# Reading substitutions in a minibinder for a Vogesella YbjN protein

Our target is a YbjN domain-containing protein from Vogesella.

Target sequence: MKQHLLAALAGFALLAPLAQAADTLVDAGNPKALYELARGFGSAELGTSEKGNPKIKGRMEGMGYTIFFLQCENGKKCRDVQFSAGWEGYDINQAQINDWNRRKNYSKAYLDEVNDPILEMDVVMNPGISTAAFERAFNLWKLALKDFRKQVLKVED

Starting minibinder: MTEQEKLNLEFKKAYKPARKALAEKLEELGVSKKDQQAILKAFFIAHQAAKKANGIDDDDFTV

Co-folded model of the target and the binder:
Amino acid sequence: MKQHLLAALAGFALLAPLAQAADTLVDAGNPKALYELARGFGSAELGTSEKGNPKIKGRMEGMGYTIFFLQCENGKKCRDVQFSAGWEGYDINQAQINDWNRRKNYSKAYLDEVNDPILEMDVVMNPGISTAAFERAFNLWKLALKDFRKQVLKVED
Amino acid sequence: MTEQEKLNLEFKKAYKPARKALAEKLEELGVSKKDQQAILKAFFIAHQAAKKANGIDDDDFTV
């Protein structure tokens, strides 16, 4: 009986590190962690907005985008993020924007004060999400950028 | 609105009709869709460079 208990404890200890690694969370309070993930999808720069909040300026699929950090306490302890991209000079109307918003999940689009299209995707991160969940958000953002360019802007890959 | 924001708005207002006129001319001349996209991208890069030369950092916009 005592030898079987010792063997079970040794086997259990060998598995513990792998289970712990699978549960690692990320959140918007750690901009450097999100920046490192962004570098896996293209170039990225970690910076600060005019409001003093973190921001990440990135490129993927030949397009620029920004990750804004939301609900911050003096530039820290940010709760969530918003992916954002805009295009200048295209002739986009409200019907095209409404069609996008009716057909697409996850993102929203609108026209700014000069009728330039803006594409956004908010990610609720507080109090933490898995690294895999956040990587999925990057993949969803990549697809939204590609689809918007092709389907709304009519620009081929 | 800040002076930088006002100047950026003036750049955007000038750019939109200029890009439209260029795109229409390229289509009229029968330029391939691939080449039209490359030329319009270069025009956008020039527009962004002009903004940066005037102290405008508008990095939320792309081609």

Every structure here is computed, and each change in binding reflects a model's assessment of the mutant's interface rather than a measurement.

## R19Y

We begin with R19Y, which is predicted to bind worse than the starting design, our incumbent. Arg19, in the binder's first helix, rests against the target's Gly89 and Tyr90. With tyrosine there, the model cannot place the binder reliably, so we have no new contacts to explain the loss.

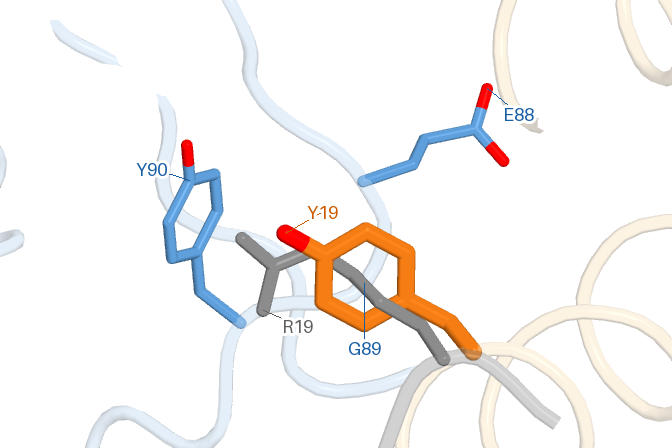
R19Y beside target Glu88, Gly89 and Tyr90, with the old side chain gray, the new one orange and target residues blue. Each close-up shows one of several predicted models, with close polar atoms joined by dashes; some don't hold up in repeat predictions, and the text doesn't count them.

## D60N

With D60N, predicted affinity is essentially unchanged. In the binder's C-terminal tail, Asp60 hydrogen-bonds to the target's Thr66, whereas Asn60 makes a backbone-to-backbone bond with the target's Gly86. Perhaps one bond compensates for the other. We keep the incumbent.

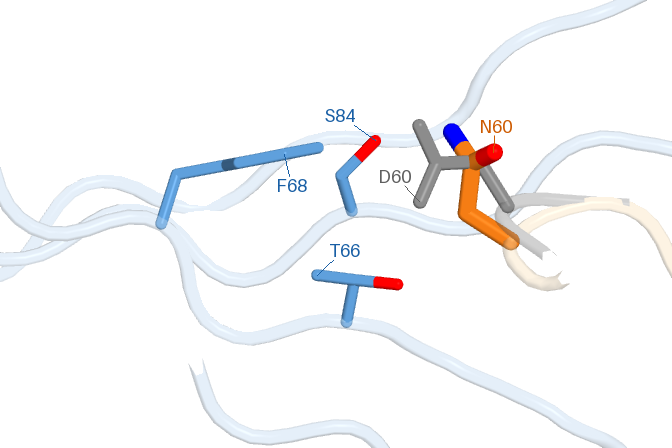
D60N near target Thr66, Phe68 and Ser84.

## K20E

K20E underperforms in silico. Lys20, in the first helix, only grazes the target's Asp91, and the mutant has no dependable docked structure. Bringing a carboxylate near that aspartate plausibly introduces repulsion.

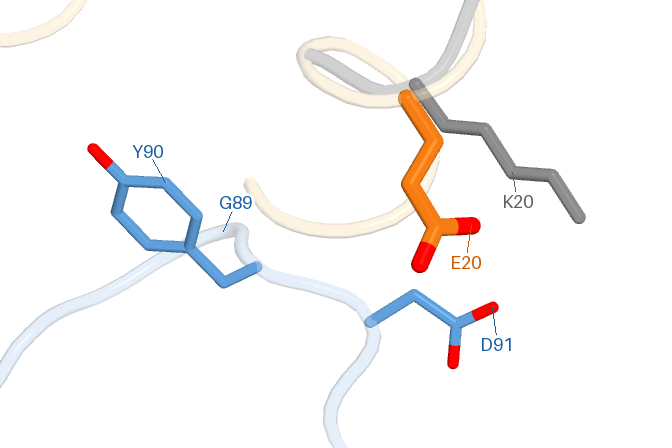
K20E near target Gly89, Tyr90 and Asp91.

## K12R

K12R is predicted to bind about as well as the incumbent. Either side chain lies against the target's Glu88 and Val114 from the first helix, and arginine adds salt bridges to the target's Asp112 and Asp116. But binder Lys16 reshuffles its contacts and binder Tyr15 leaves Glu88, which may cancel any gain. Lysine stays.

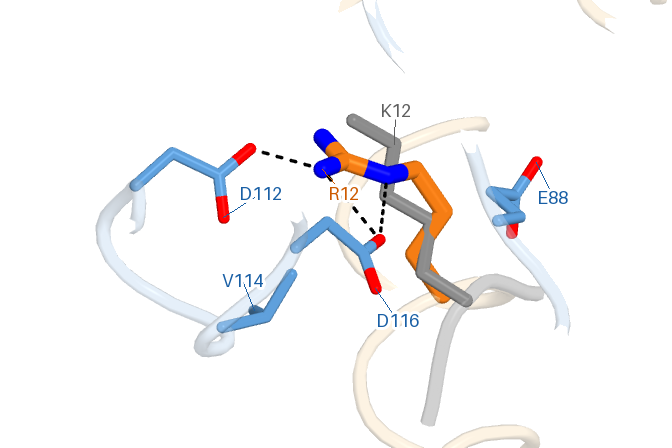
K12R with target Glu88, Asp112, Val114 and Asp116.

## K16E

One helical turn along, K16E is expected to be a much weaker binder. Lys16 touches the target's Gly89, hydrogen-bonds to the backbone of its Val114 and Asn115, and pairs with its Asp116. The mutant cannot be docked with confidence. Glutamate cannot donate those bonds and would face a like charge, a likely reason for the drop.

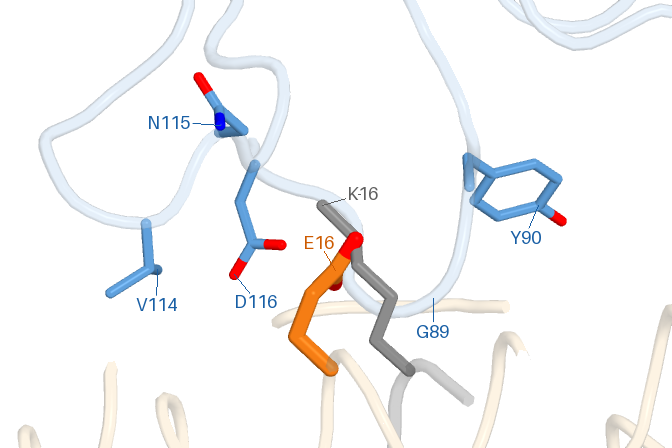
K16E with target Gly89, Tyr90, Val114, Asn115 and Asp116.

## K20V

K20V performs on a par with the incumbent in silico and is not adopted. Lysine brushes the target's Asp91; valine brushes Asp91 and Gly89. Compare this with K20E: the position seems able to do without a positive charge, while tolerating a negative one poorly.

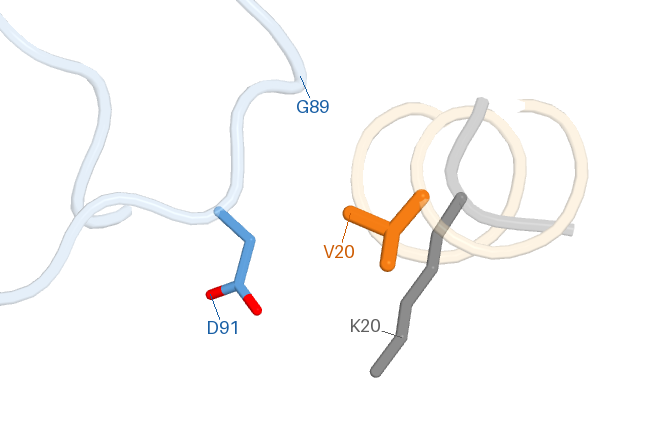
K20V near target Gly89 and Asp91.

## R19P

R19P is predicted to bind far more weakly. Where arginine lay against the target's Gly89 and Tyr90, we now have no trustworthy arrangement to inspect. Proline lacks the amide hydrogen that helical bonding needs, so it may distort the binder's first helix.

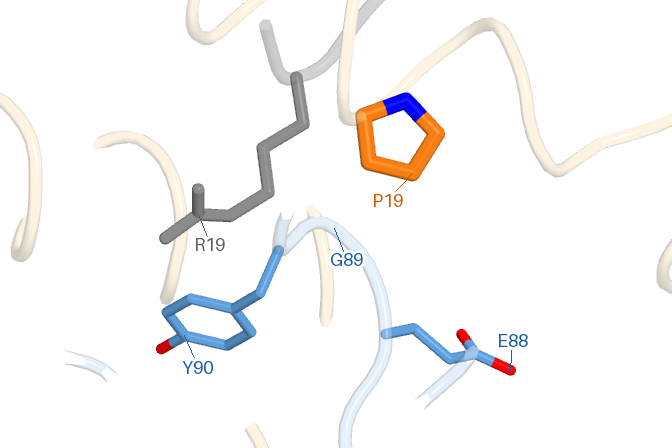
R19P beside target Glu88, Gly89 and Tyr90.

## Q48S

For Q48S, predicted affinity holds level. Gln48, in the binder's second helix, only skims the target's Glu88, and the shorter serine makes no lasting contact. There was apparently little to lose, and the incumbent stands.

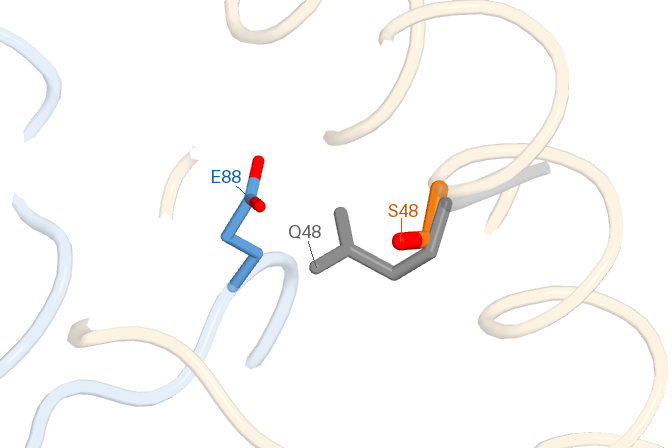
Q48S near target Glu88.

## K51E

K51E underperforms badly in silico. Lys51, also in the second helix, forms a salt bridge with the target's Glu88, and after the reversal no binding mode emerges clearly. Turning attraction into repulsion is probably especially costly here, since the binder's Asp58 already sits close to Glu88.

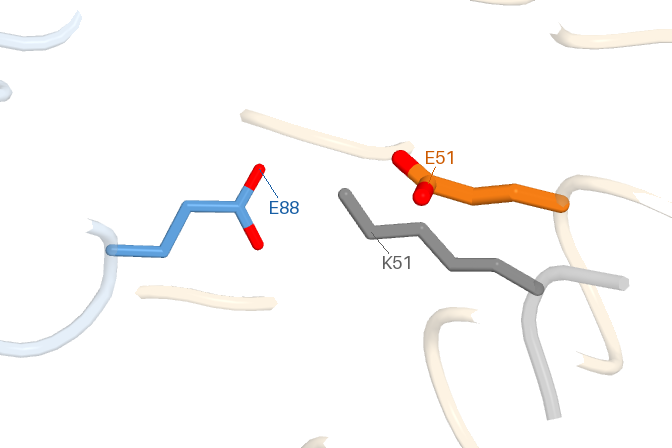
K51E beside target Glu88.

## D59Q

D59Q is expected to be neither a stronger nor a weaker binder. Asp59, in the tail, leans on the target's Lys57 and forms a salt bridge with it, while glutamine keeps no persistent contact. That ion pair looks dispensable, although removing it gains nothing, so aspartate remains.

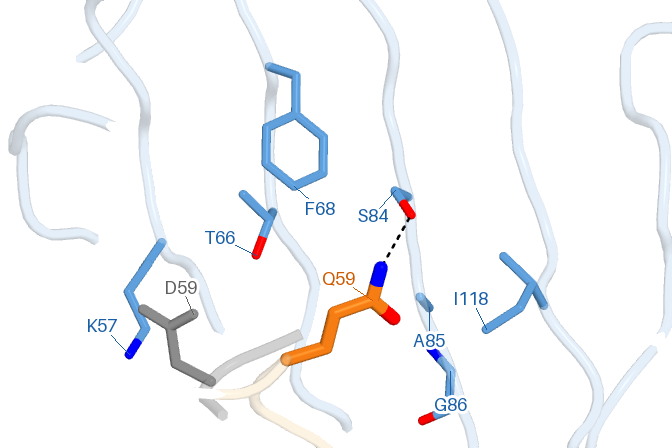
D59Q with target Lys57, Thr66, Phe68, Ser84, Ala85, Gly86 and Ile118.

## V63F

V63F is predicted to bind much more tightly and becomes the incumbent. At the binder's very last position, valine hydrogen-bonds through its backbone to the target's Trp87. Phenylalanine makes only glancing contact with the target's Met63, Trp87 and Tyr90.

Elsewhere, binder Gln48 gains a hydrogen bond to target Glu88, and binder Asp60 a salt bridge to target Lys55, while binder Gln37 and Thr62 each give up a contact. An aromatic ring may suit these hydrophobic neighbors and help seat the tail, but such light contacts do not fully explain so large a gain.

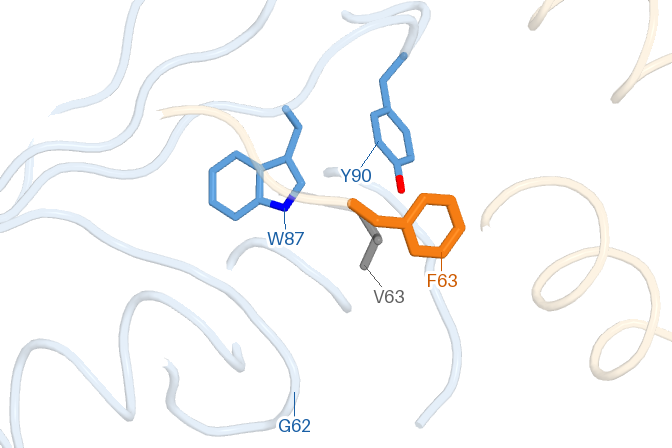
V63F near target Gly62, Trp87 and Tyr90.

## R19Y on the V63F background

This time R19Y is predicted to bind about as well as the incumbent, and it is not kept. Arg19 here touches the target's Gly89 and Tyr90 and hydrogen-bonds to the latter. Tyrosine retains only Gly89, and binder Gln48 lets go of target Glu88. The same substitution was unfavorable earlier, so Phe63 may make the interface less dependent on this side chain.

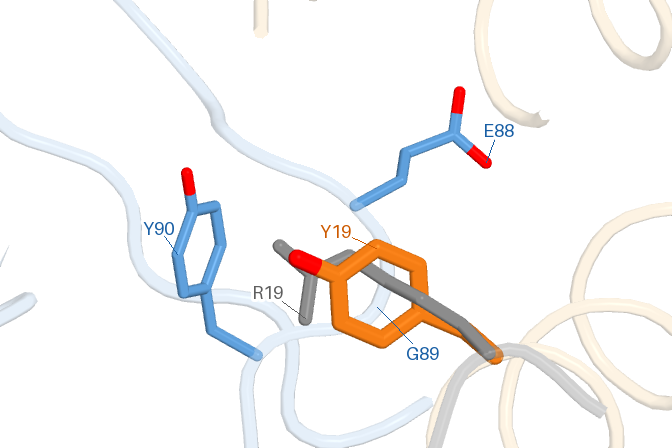
R19Y on the V63F background, beside target Glu88, Gly89 and Tyr90.

## K12R on the V63F background

K12R is now predicted to bind worse than the incumbent. Arginine keeps lysine's contacts with the target's Glu88 and Val114 and adds salt bridges to Glu88, Asp112 and Asp116. However, the binder shifts, gaining contacts elsewhere while its Tyr15 leaves target Glu88 and Gly89 and its Lys16 leaves Gly89. In both backgrounds, the extra salt bridges seem to come at the expense of neighboring packing.

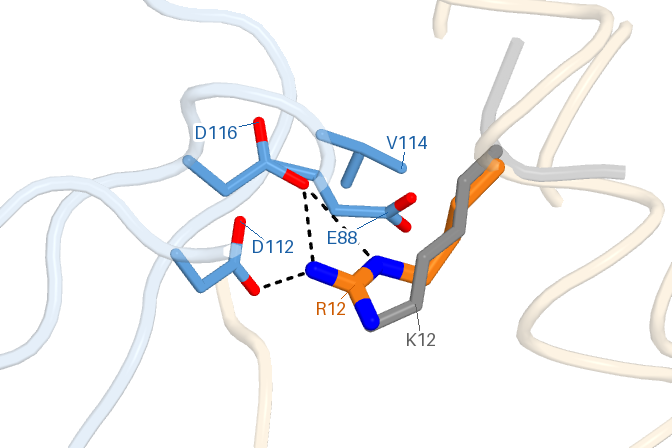
K12R on the V63F background, with target Glu88, Asp112, Val114 and Asp116.

## K51R

K51R matches the incumbent in silico, so lysine stays. Arginine preserves the salt bridge to the target's Glu88, although binder Gln48 loses its bond to that residue. Together with K51E, this suggests that the charge matters more than which basic side chain supplies it.

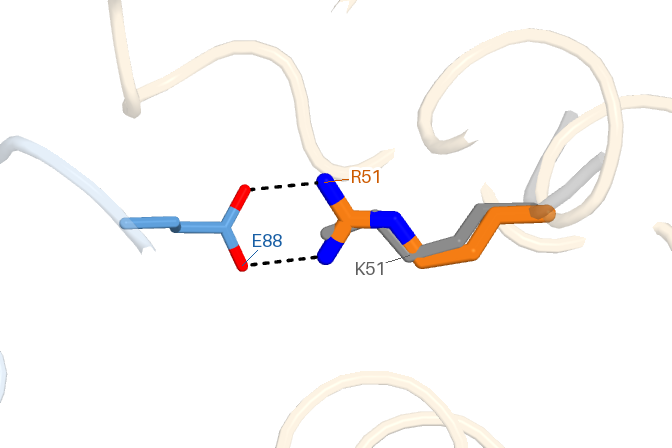
K51R beside target Glu88.

## R19G

R19G outperforms the incumbent in silico and is carried forward along with V63F. Arginine's contacts with the target's Gly89 and Tyr90 disappear, and glycine makes no stable ones of its own. Binder Thr62 gains a backbone bond with target Glu88, and binder Phe44 settles against that residue as Gln48 releases it. Binder Lys16 moves from target Gly89 and Val114 toward Asn115.

Notice that binder Phe63 now rests on Gly89 and Tyr90, the surface arginine occupied. Glycine may simply make room for the tail, which tyrosine would not do and proline might do only by disturbing the helix.

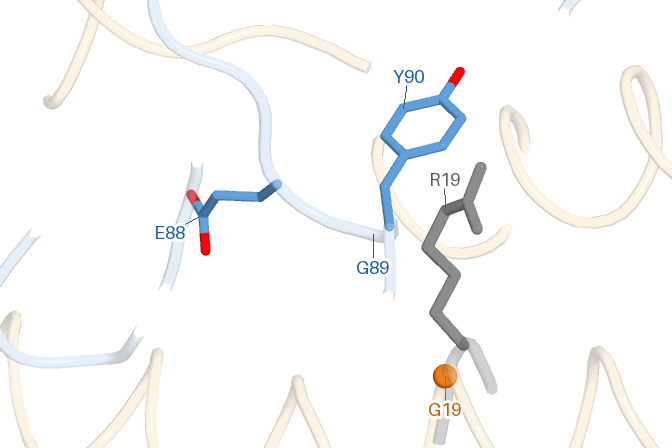
R19G beside target Glu88, Gly89 and Tyr90.

## Q37D

With Q37D, predicted affinity is much lower. Gln37, in the binder's second helix, lies against the target's Val155, and aspartate maintains no contact. A shorter, charged side chain may suit that hydrophobic spot poorly, especially with the target's acidic C-terminus just beyond. Still, the lost contact alone hardly accounts for the size of the effect.

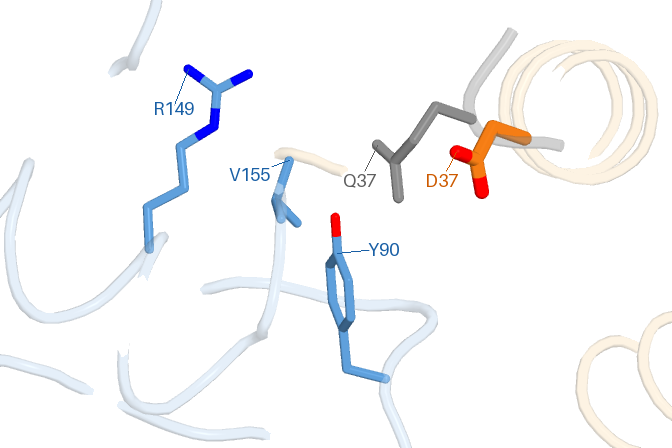
Q37D with target Tyr90, Arg149 and Val155.

## F61S

F61S is predicted to bind far worse. Phe61, in the tail, nestles against the target's Gly86, Trp87, Glu88 and Ile118, all on strands. With serine, the binder's placement becomes uncertain. A small hydroxyl side chain cannot cover the same surface, so we infer that the ring is an anchor.

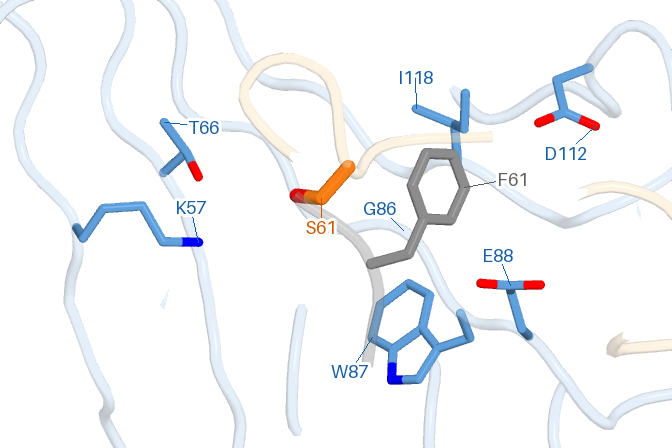
F61S laid onto the earlier design's pose, with target Lys57, Thr66, Gly86, Trp87, Glu88, Asp112 and Ile118.

## F63E

F63E is expected to be a far weaker binder. The ring's packing against the target's Gly89 and Tyr90 gives way to a backbone hydrogen bond with its Trp87, as valine had. Binder Thr62 loses its backbone bond to target Glu88, although binder Lys16 regains one to target Val114. Of the three residues seen at position 63, only phenylalanine offers a broad aromatic face, which plausibly explains its advantage.

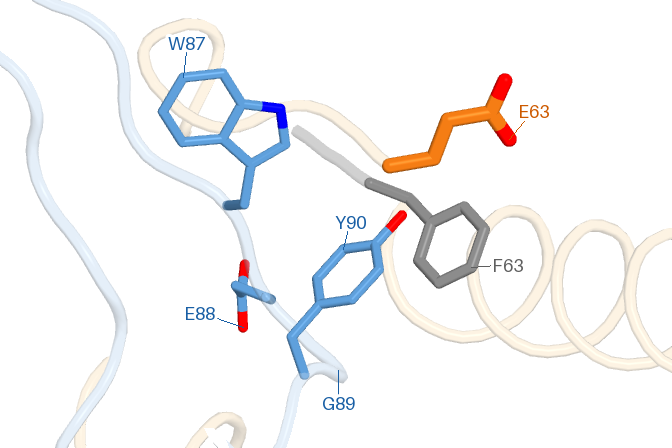
F63E with target Trp87, Glu88, Gly89 and Tyr90.

## The resulting design

The best design overall is R19G/V63F. It is predicted to bind much more tightly than the starting design, and its interface is modelled with confidence.

Final sequence: MTEQEKLNLEFKKAYKPAGKALAEKLEELGVSKKDQQAILKAFFIAHQAAKKANGIDDDDFTF

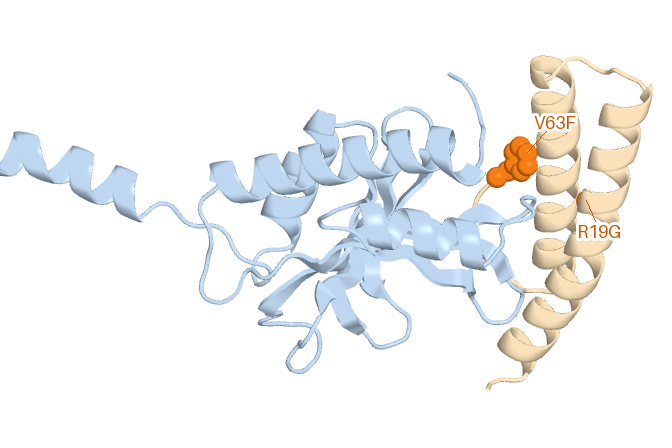
The whole final complex, with the target pale blue, the binder pale orange and the positions changed from the start as orange spheres.

## What this target wants

The predictions favor a binder tail that follows the target's strand from Gly86 to Glu88, with Thr62 pairing backbone to backbone between two aromatic residues. Phe61 covers that strand and target Ile118, and Phe63 covers target Gly89 and Tyr90. With Phe63 present, glycine is the preferred residue among those tried at binder position 19.

From the helices, the predictions favor positive charge facing the target's acids: Lys16 at Asp116, and lysine or arginine at position 51 facing Glu88. They also favor keeping Gln37 against target Val155 and lysine at position 12. Binder Tyr15, Phe44 and His47 surround target Glu88 too, but their importance is untested. On the starting background, binder positions 20, 48, 59 and 60 each accept a neutral replacement.

The predictions disfavor acidic side chains at binder positions 16, 20, 37, 51 and 63, proline at 19, and serine in place of the ring at 61. They give no automatic reward for extra salt bridges, so judge each substitution by the whole modelled interface, in the background where it will be used.